# Design review: a minibinder against a bacterial hydrogenase maturation protease

A leucine at the start of a helix was the most distinctive residue of this site on a bacterial hydrogenase maturation protease, with tryptophans from the 67-residue starting minibinder gathered around it. All structures and outcomes here were computed rather than measured, with each mutation judged by its predicted effect on binding.

Target sequence: MQTGRKVVLGLGNTLNRDEGLGVQALNRLDAQLGAQSDFELLDGGVLGLNLLMIVEECSHLLLLDAVNVDKAPGTIVELEKEEIPLYAGVKLSQHQITFQEVLGLANIRGYLPEHLHLIGTQPQDISIGLELSECIEKAMPQVVARAVAVLQRWK

Starting binder: MSEERRYIRRILRWIAYVVRDDEKHRRQVEEIMRRFEAATEEELPEIWELISRWVDDWSADERRRRQ

Modelled complex:
Amino acid sequence: MQTGRKVVLGLGNTLNRDEGLGVQALNRLDAQLGAQSDFELLDGGVLGLNLLMIVEECSHLLLLDAVNVDKAPGTIVELEKEEIPLYAGVKLSQHQITFQEVLGLANIRGYLPEHLHLIGTQPQDISIGLELSECIEKAMPQVVARAVAVLQRWK
Amino acid sequence: MSEERRYIRRILRWIAYVVRDDEKHRRQVEEIMRRFEAATEEELPEIWELISRWVDDWSADERRRRQ
């Protein structure tokens, strides 16, 4: 078992509008936290199989991502470790391989982080483009506020 | 096909793609895939063990490359 890293992982493709909202939320969280944070803020959109290595090194892992929960765009859901569907049932991400598959593999290997939380947001528009849709932009302050609350609980 | 089998297939395809240019690991994953396709539902735990051991080997190699 590796050292207990404390990580916030932003997921998604910022070239596909709302699909990148997890990375956008990460960047805004980073600006709000400044240099004093105990947490590493990582853009997971460029992490392939190495994402598994990071997950297995974490004591605390917060995931920020766009998720399909069949709700109004901008709806925010939070899932604790035990609530995240790993390989059975509902697929929450539009990617073929997602945090769910990575977490499921870490879980079977016995290395799922002790403290694990997902803040997911229902996207509206994932077409090619750099800008978040208006409804997602309006949701971002609350996404960031919820992320801050999680990090405060984990201090 | 069970949810577990679909999941294992997705994992193996992902890993195979990631290591497609790494002959050593590619051959290892291909062997696991052959075993998986022939496996019964009762044998799936053995497939997970093979995958887990592969992850151990791959992770160790990656850590050495970064030192």

That leucine, the target's Leu49, belonged to a hydrophobic patch with Leu52, Met53, Ile97, Val102 and Leu105, bordered by the charged Glu57, Glu101 and Arg109. The binder covered the patch with helices 1 and 3. Each variant was made from the running best and compared with it.

## Helix 3 over the hydrophobic patch

W58N came out behind the starting design in the prediction. The binder's Trp58 had rested against the target's Leu49, Asn50 and Met53, whereas the small, polar asparagine only grazed Leu49. Binder Arg63 also lost its contact with Met53 and its salt bridge to Glu57. New contacts elsewhere, including binder Ile51 against target Leu105, apparently did not compensate.

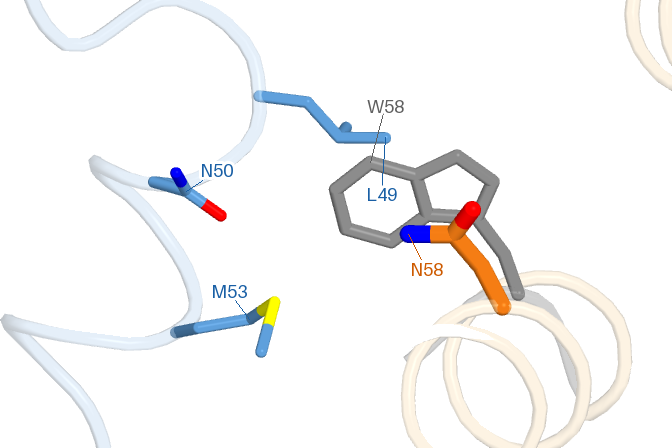
W58N is shown with the old side chain in gray, the new one in orange, and the target's Leu49, Asn50 and Met53 in blue. Here and below, any dashes link polar atoms that lie close in one sampled model; the text counts only contacts that most of the models share.

V55M fell far behind in the prediction. The binder's Val55 had fitted against the target's Leu52 and Arg109, but the methionine could not be placed with confidence. A longer side chain may not fit where the compact valine sat, though no reliable geometry was available to support that reading.

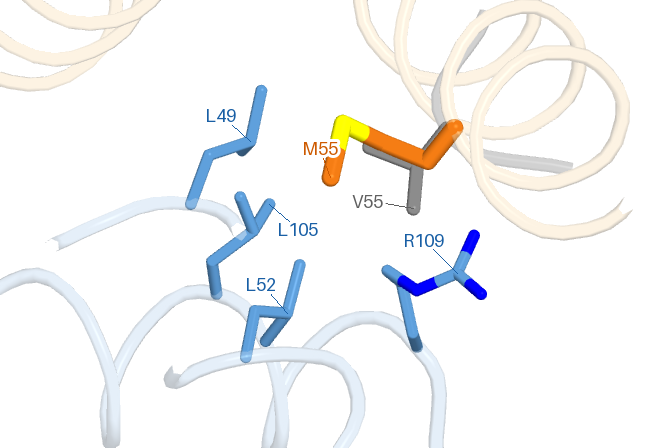
V55M is shown among the target's Leu49, Leu52, Leu105 and Arg109.

## The middle of helix 1

I15F came out ahead in the prediction and became the running best. The binder's Ile15 had scarcely reached the target's Leu49, while phenylalanine lay against both Leu49 and Leu105. The larger ring probably filled space between these leucines and shielded more nonpolar surface from water.

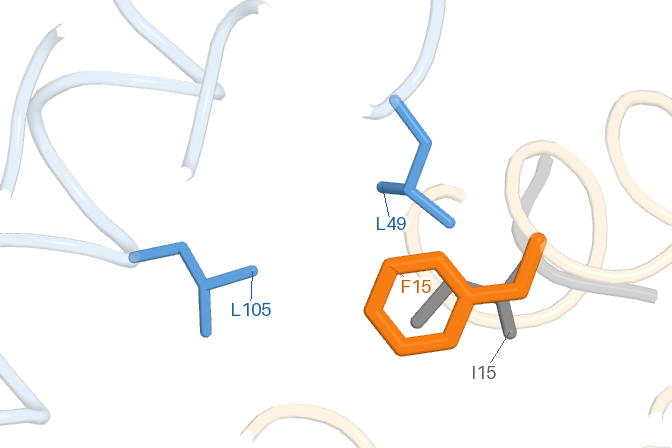
I15F is shown beside the target's Leu49 and Leu105.

With W14F, the prediction put the design behind, and tryptophan was kept. The binder's Trp14 had spanned the target's Leu49, Ile97 and Val102. Phenylalanine held on to Leu49 and Ile97 and picked up Gly48, but lost Val102, suggesting that the reach of the larger indole ring mattered.

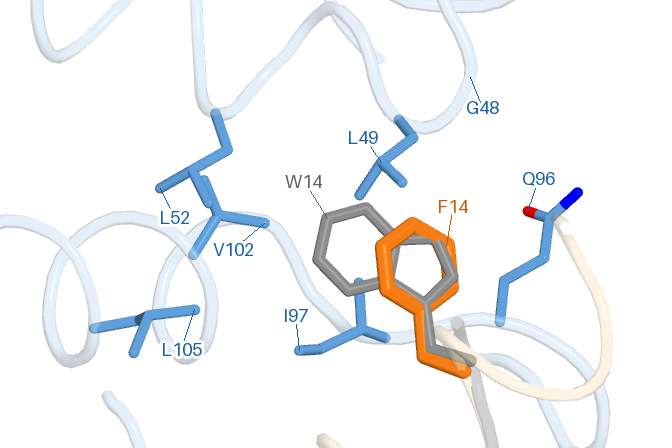
W14F is shown with target residues including Gly48, Leu49, Ile97 and Val102.

R10K finished about level in the prediction and was not carried forward. Like the binder's Arg10, lysine lay against the target's Glu101 and formed a salt bridge with it. Either long, positively charged side chain seemed able to serve this acidic partner.

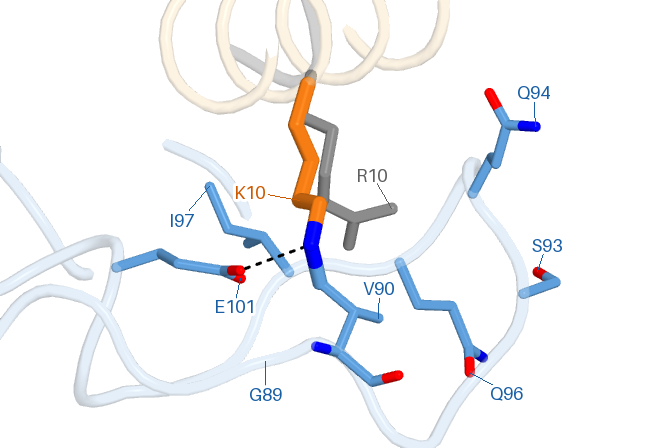
R10K is shown with target residues including Gln96, Ile97 and Glu101.

## Around the target's Met53, Tyr87 and Leu105

W58S came out behind the running best in the prediction. Serine on helix 3 barely reached the target's Leu49 and gave up the tryptophan's contacts with Asn50 and Met53, although binder Val18 gained one with target Gly48. As with asparagine, a small polar group probably left too much of this surface uncovered.

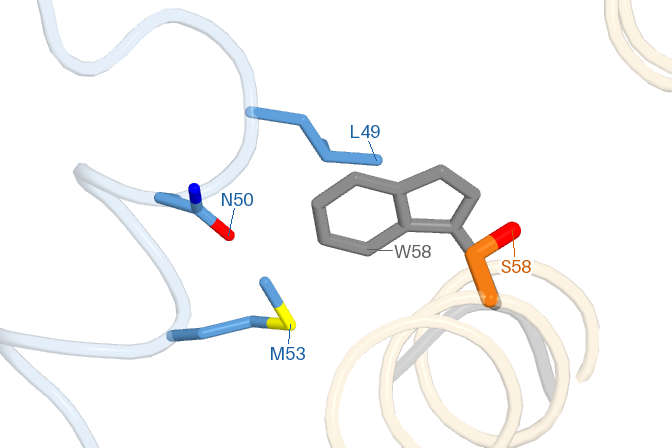
W58S is shown beside the target's Leu49, Asn50 and Met53.

For E4F, the predicted result was far behind the running best. The binder's Glu4, near the start of helix 1, had made a backbone hydrogen bond with the target's Tyr87, while phenylalanine found no lasting contact. Elsewhere, binder Arg10 came close to the like-charged target Lys91, and binder Trp48 gained contact with target Leu105. The lost bond and the charge repulsion may have contributed, but the contacts did not clearly explain so large a drop.

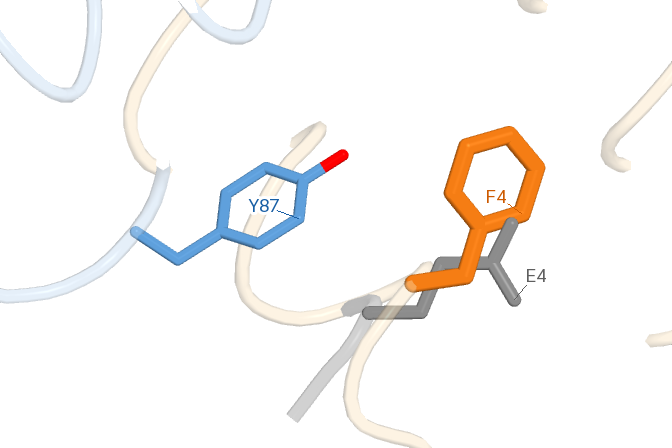
E4F is shown near the target's Tyr87.

F15V landed behind in the prediction, so the binder kept Phe15. Valine still touched the target's Leu49 but no longer reached Leu105. Binder Ile11 gained contact with target Glu101, and binder Arg10 again approached target Lys91. Together with the original isoleucine, this suggested that position 15 benefited from a side chain large enough to span both leucines.

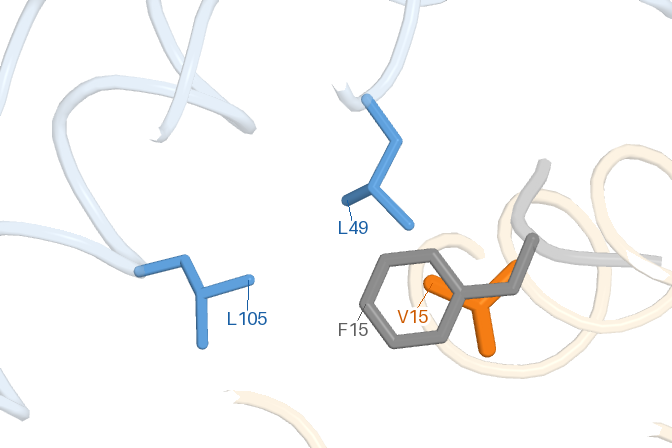
F15V is shown beside the target's Leu49 and Leu105.

The prediction placed Y7D behind the running best. The binder's Tyr7, on helix 1, had nestled among the target's Tyr87, Glu101, Gly104 and Ile108 and hydrogen-bonded to the backbone of Glu101 and Leu105. Aspartate retained only the Tyr87 contact, and binder Arg10 stopped packing against Glu101. Losing the ring and placing a negative charge near that glutamate were both plausible costs.

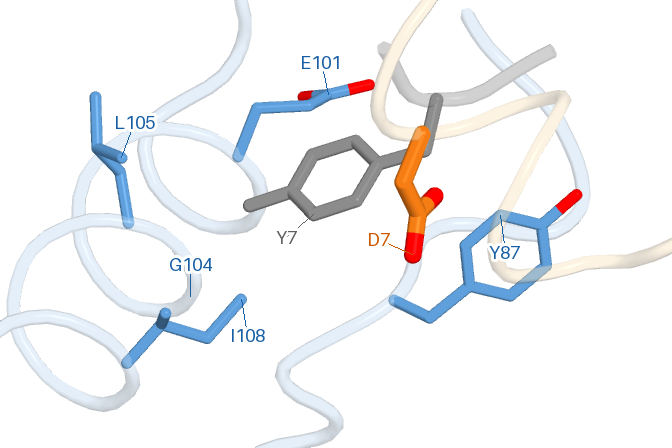
Y7D is shown among the target's Tyr87, Glu101, Gly104, Leu105 and Ile108.

## Helix 3 along the target's Met53

S59I came out behind in the prediction. Both the binder's Ser59 and its isoleucine replacement touched the target's Met53, so the extra bulk brought no new partner. Meanwhile, binder Arg63 lost its packing against Met53, as did binder Arg10 against target Glu101. A side chain that branches close to the backbone may have sat awkwardly here.

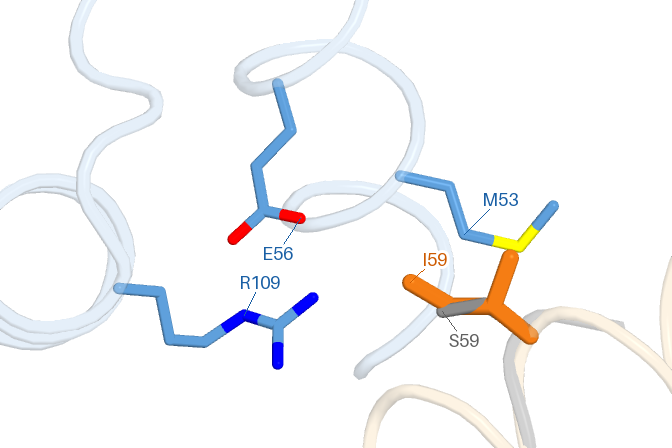
S59I is shown with the target's Met53, Glu56 and Arg109.

W58H ended up behind in the prediction, leaving the binder's Trp58 in place. Histidine maintained contact with the target's Leu49 but did not extend to Asn50 or Met53. Asparagine, serine and histidine were all smaller and more polar than tryptophan, which pointed to a preference for a broad hydrophobic face.

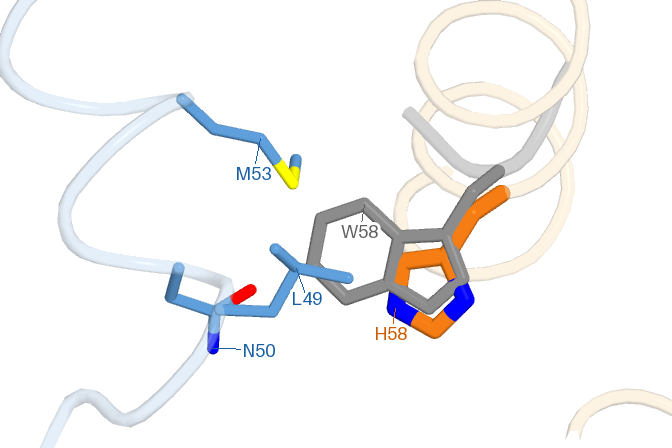
W58H is shown beside the target's Leu49, Asn50 and Met53.

S59Y moved ahead in the prediction and joined I15F in the running best. Where serine had touched only the target's Met53, tyrosine lay along Met53 and Glu56, with hydrogen bonds to Glu56 and to the backbone of Leu52 and Met53. Binder Arg63 lost its Met53 contact here too, so that loss alone was unlikely to explain the isoleucine result. A flat ring tipped with a hydroxyl seemed well suited to this boundary between nonpolar and polar surface.

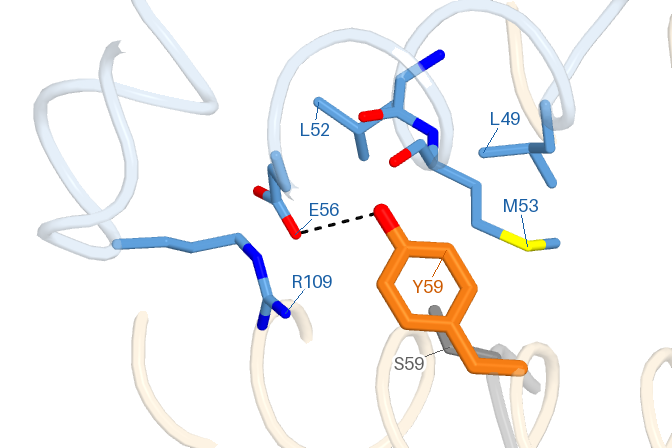
S59Y is shown with target residues including Leu52, Met53 and Glu56.

## Toward the ends of helix 1

Y7F was roughly even with the running best in the prediction, and tyrosine stayed. Phenylalanine gave up the hydrogen bonds to the target's backbone at Glu101 and Leu105, but kept the packing against Tyr87, Glu101 and Ile108 and added Gly104. Binder Trp58 lost contact with target Met53. Read alongside Y7D, this implied that the ring at position 7 mattered more than its hydroxyl.

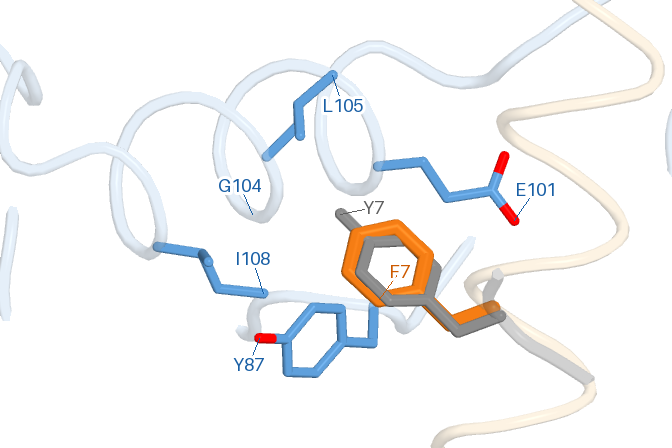
Y7F is shown among the target's Tyr87, Glu101, Gly104, Leu105 and Ile108.

V18N came out ahead in the prediction and was carried forward with I15F and S59Y. Asparagine met the same target residues as valine, Gly48 and Leu49, while binder Tyr7 lost contact with target Ile108 and binder Trp58 with target Met53. These contacts did not explain the gain. An amide might suit the spot where the target's loop enters a helix, but no new hydrogen bond was seen.

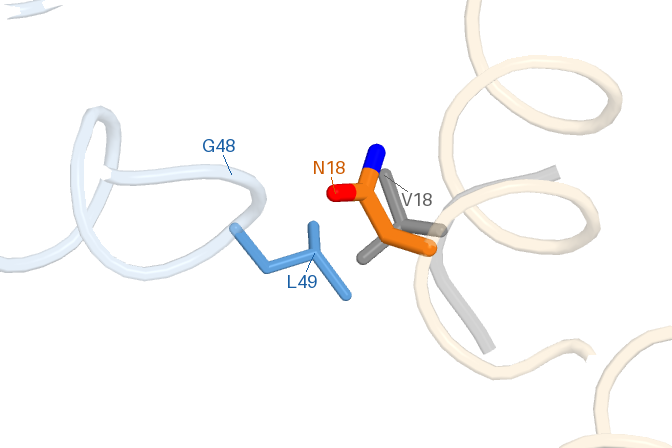
V18N is shown beside the target's Gly48 and Leu49.

## The rim and outer surface

E3R left the prediction about level and was not kept. The binder's Glu3, at the start of helix 1, had only brushed the target's Tyr87, and arginine made no consistent contact. The charge reversal probably lay too far out on the rim to matter.

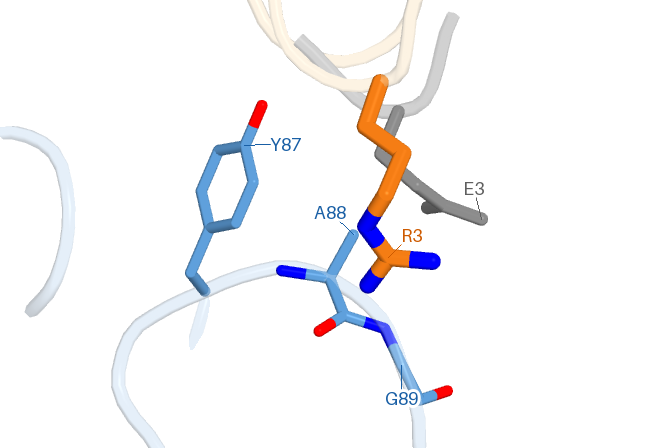
E3R is shown near the target's Tyr87, Ala88 and Gly89.

R35K came out neither ahead nor behind in the prediction, so arginine remained. On the binder's helix 2, neither side chain engaged the target steadily. Binder Arg66 drew near the like-charged target Arg5, with no evident cost.

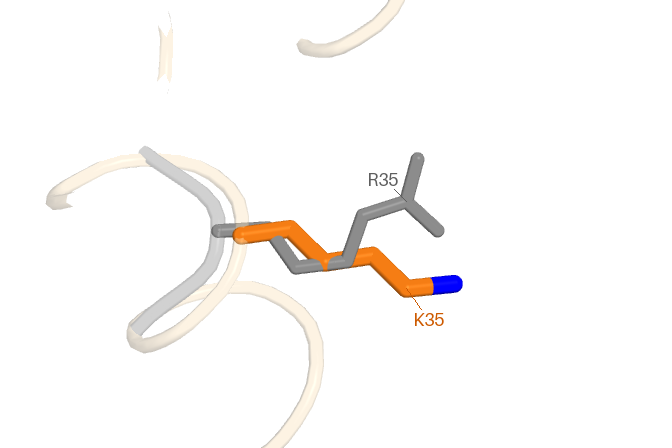
R35K is shown with no target residue close enough to be drawn.

With E62Q, the design stayed about even in the prediction, and the running best was unchanged. By this stage the binder's Glu62, on helix 3, only skimmed the target's Asn50 and Met53, and glutamine skimmed Met53 alone. Binder Tyr59 also lost its packing against target Leu52. The negative charge at position 62 appeared to contribute little.

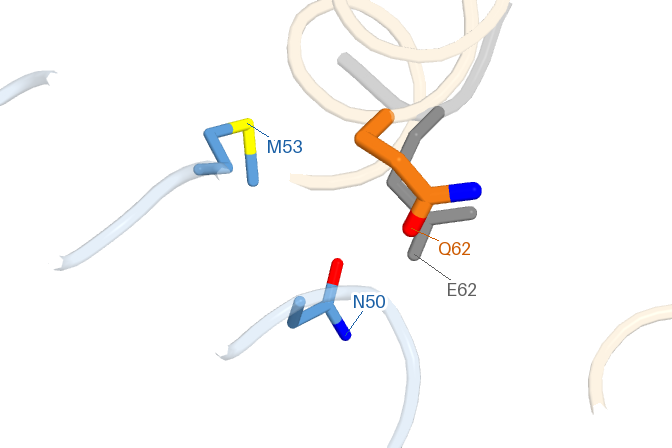
E62Q is shown near the target's Asn50 and Met53.

## The whole interface

The best design overall was I15F+S59Y+V18N. It came out far ahead of the starting design in the prediction, and its interface was modelled with confidence.

Final binder: MSEERRYIRRILRWFAYNVRDDEKHRRQVEEIMRRFEAATEEELPEIWELISRWVDDWYADERRRRQ

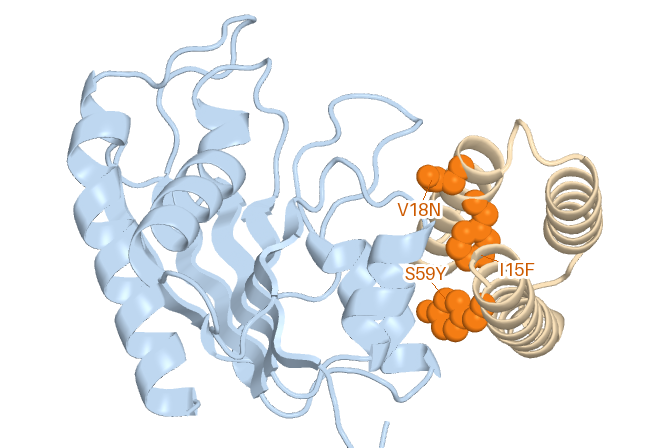
The whole final complex is shown with the target in pale blue, the binder in pale orange, and the side chains changed by I15F+S59Y+V18N as orange spheres.

The predictions favored large aromatic side chains over the target's hydrophobic patch: Trp14 reaching from Leu49 to Val102, Phe15 spanning Leu49 and Leu105, and Trp58 covering Leu49 and Asn50. Around these, they favored a compact valine at binder position 55, tyrosine or phenylalanine at 7, asparagine over valine at 18, and a tyrosine at 59 that could both pack and hydrogen-bond near the target's Met53 and Glu56.

At the border, arginine or lysine at binder position 10 paired about equally well with the target's Glu101. Binder Asp56 and Arg63 formed salt bridges with target Arg109 and Glu57, respectively, and binder Trp48 and Trp54 covered target Ile108 and Leu49, though none of these was tested by mutation. The substitutions tried at binder positions 3, 35 and 62 made little difference. The predictions argued against smaller side chains at 14, 15 or 58, aspartate at 7 and isoleucine at 59, and most strongly against methionine at 55 or phenylalanine in place of Glu4.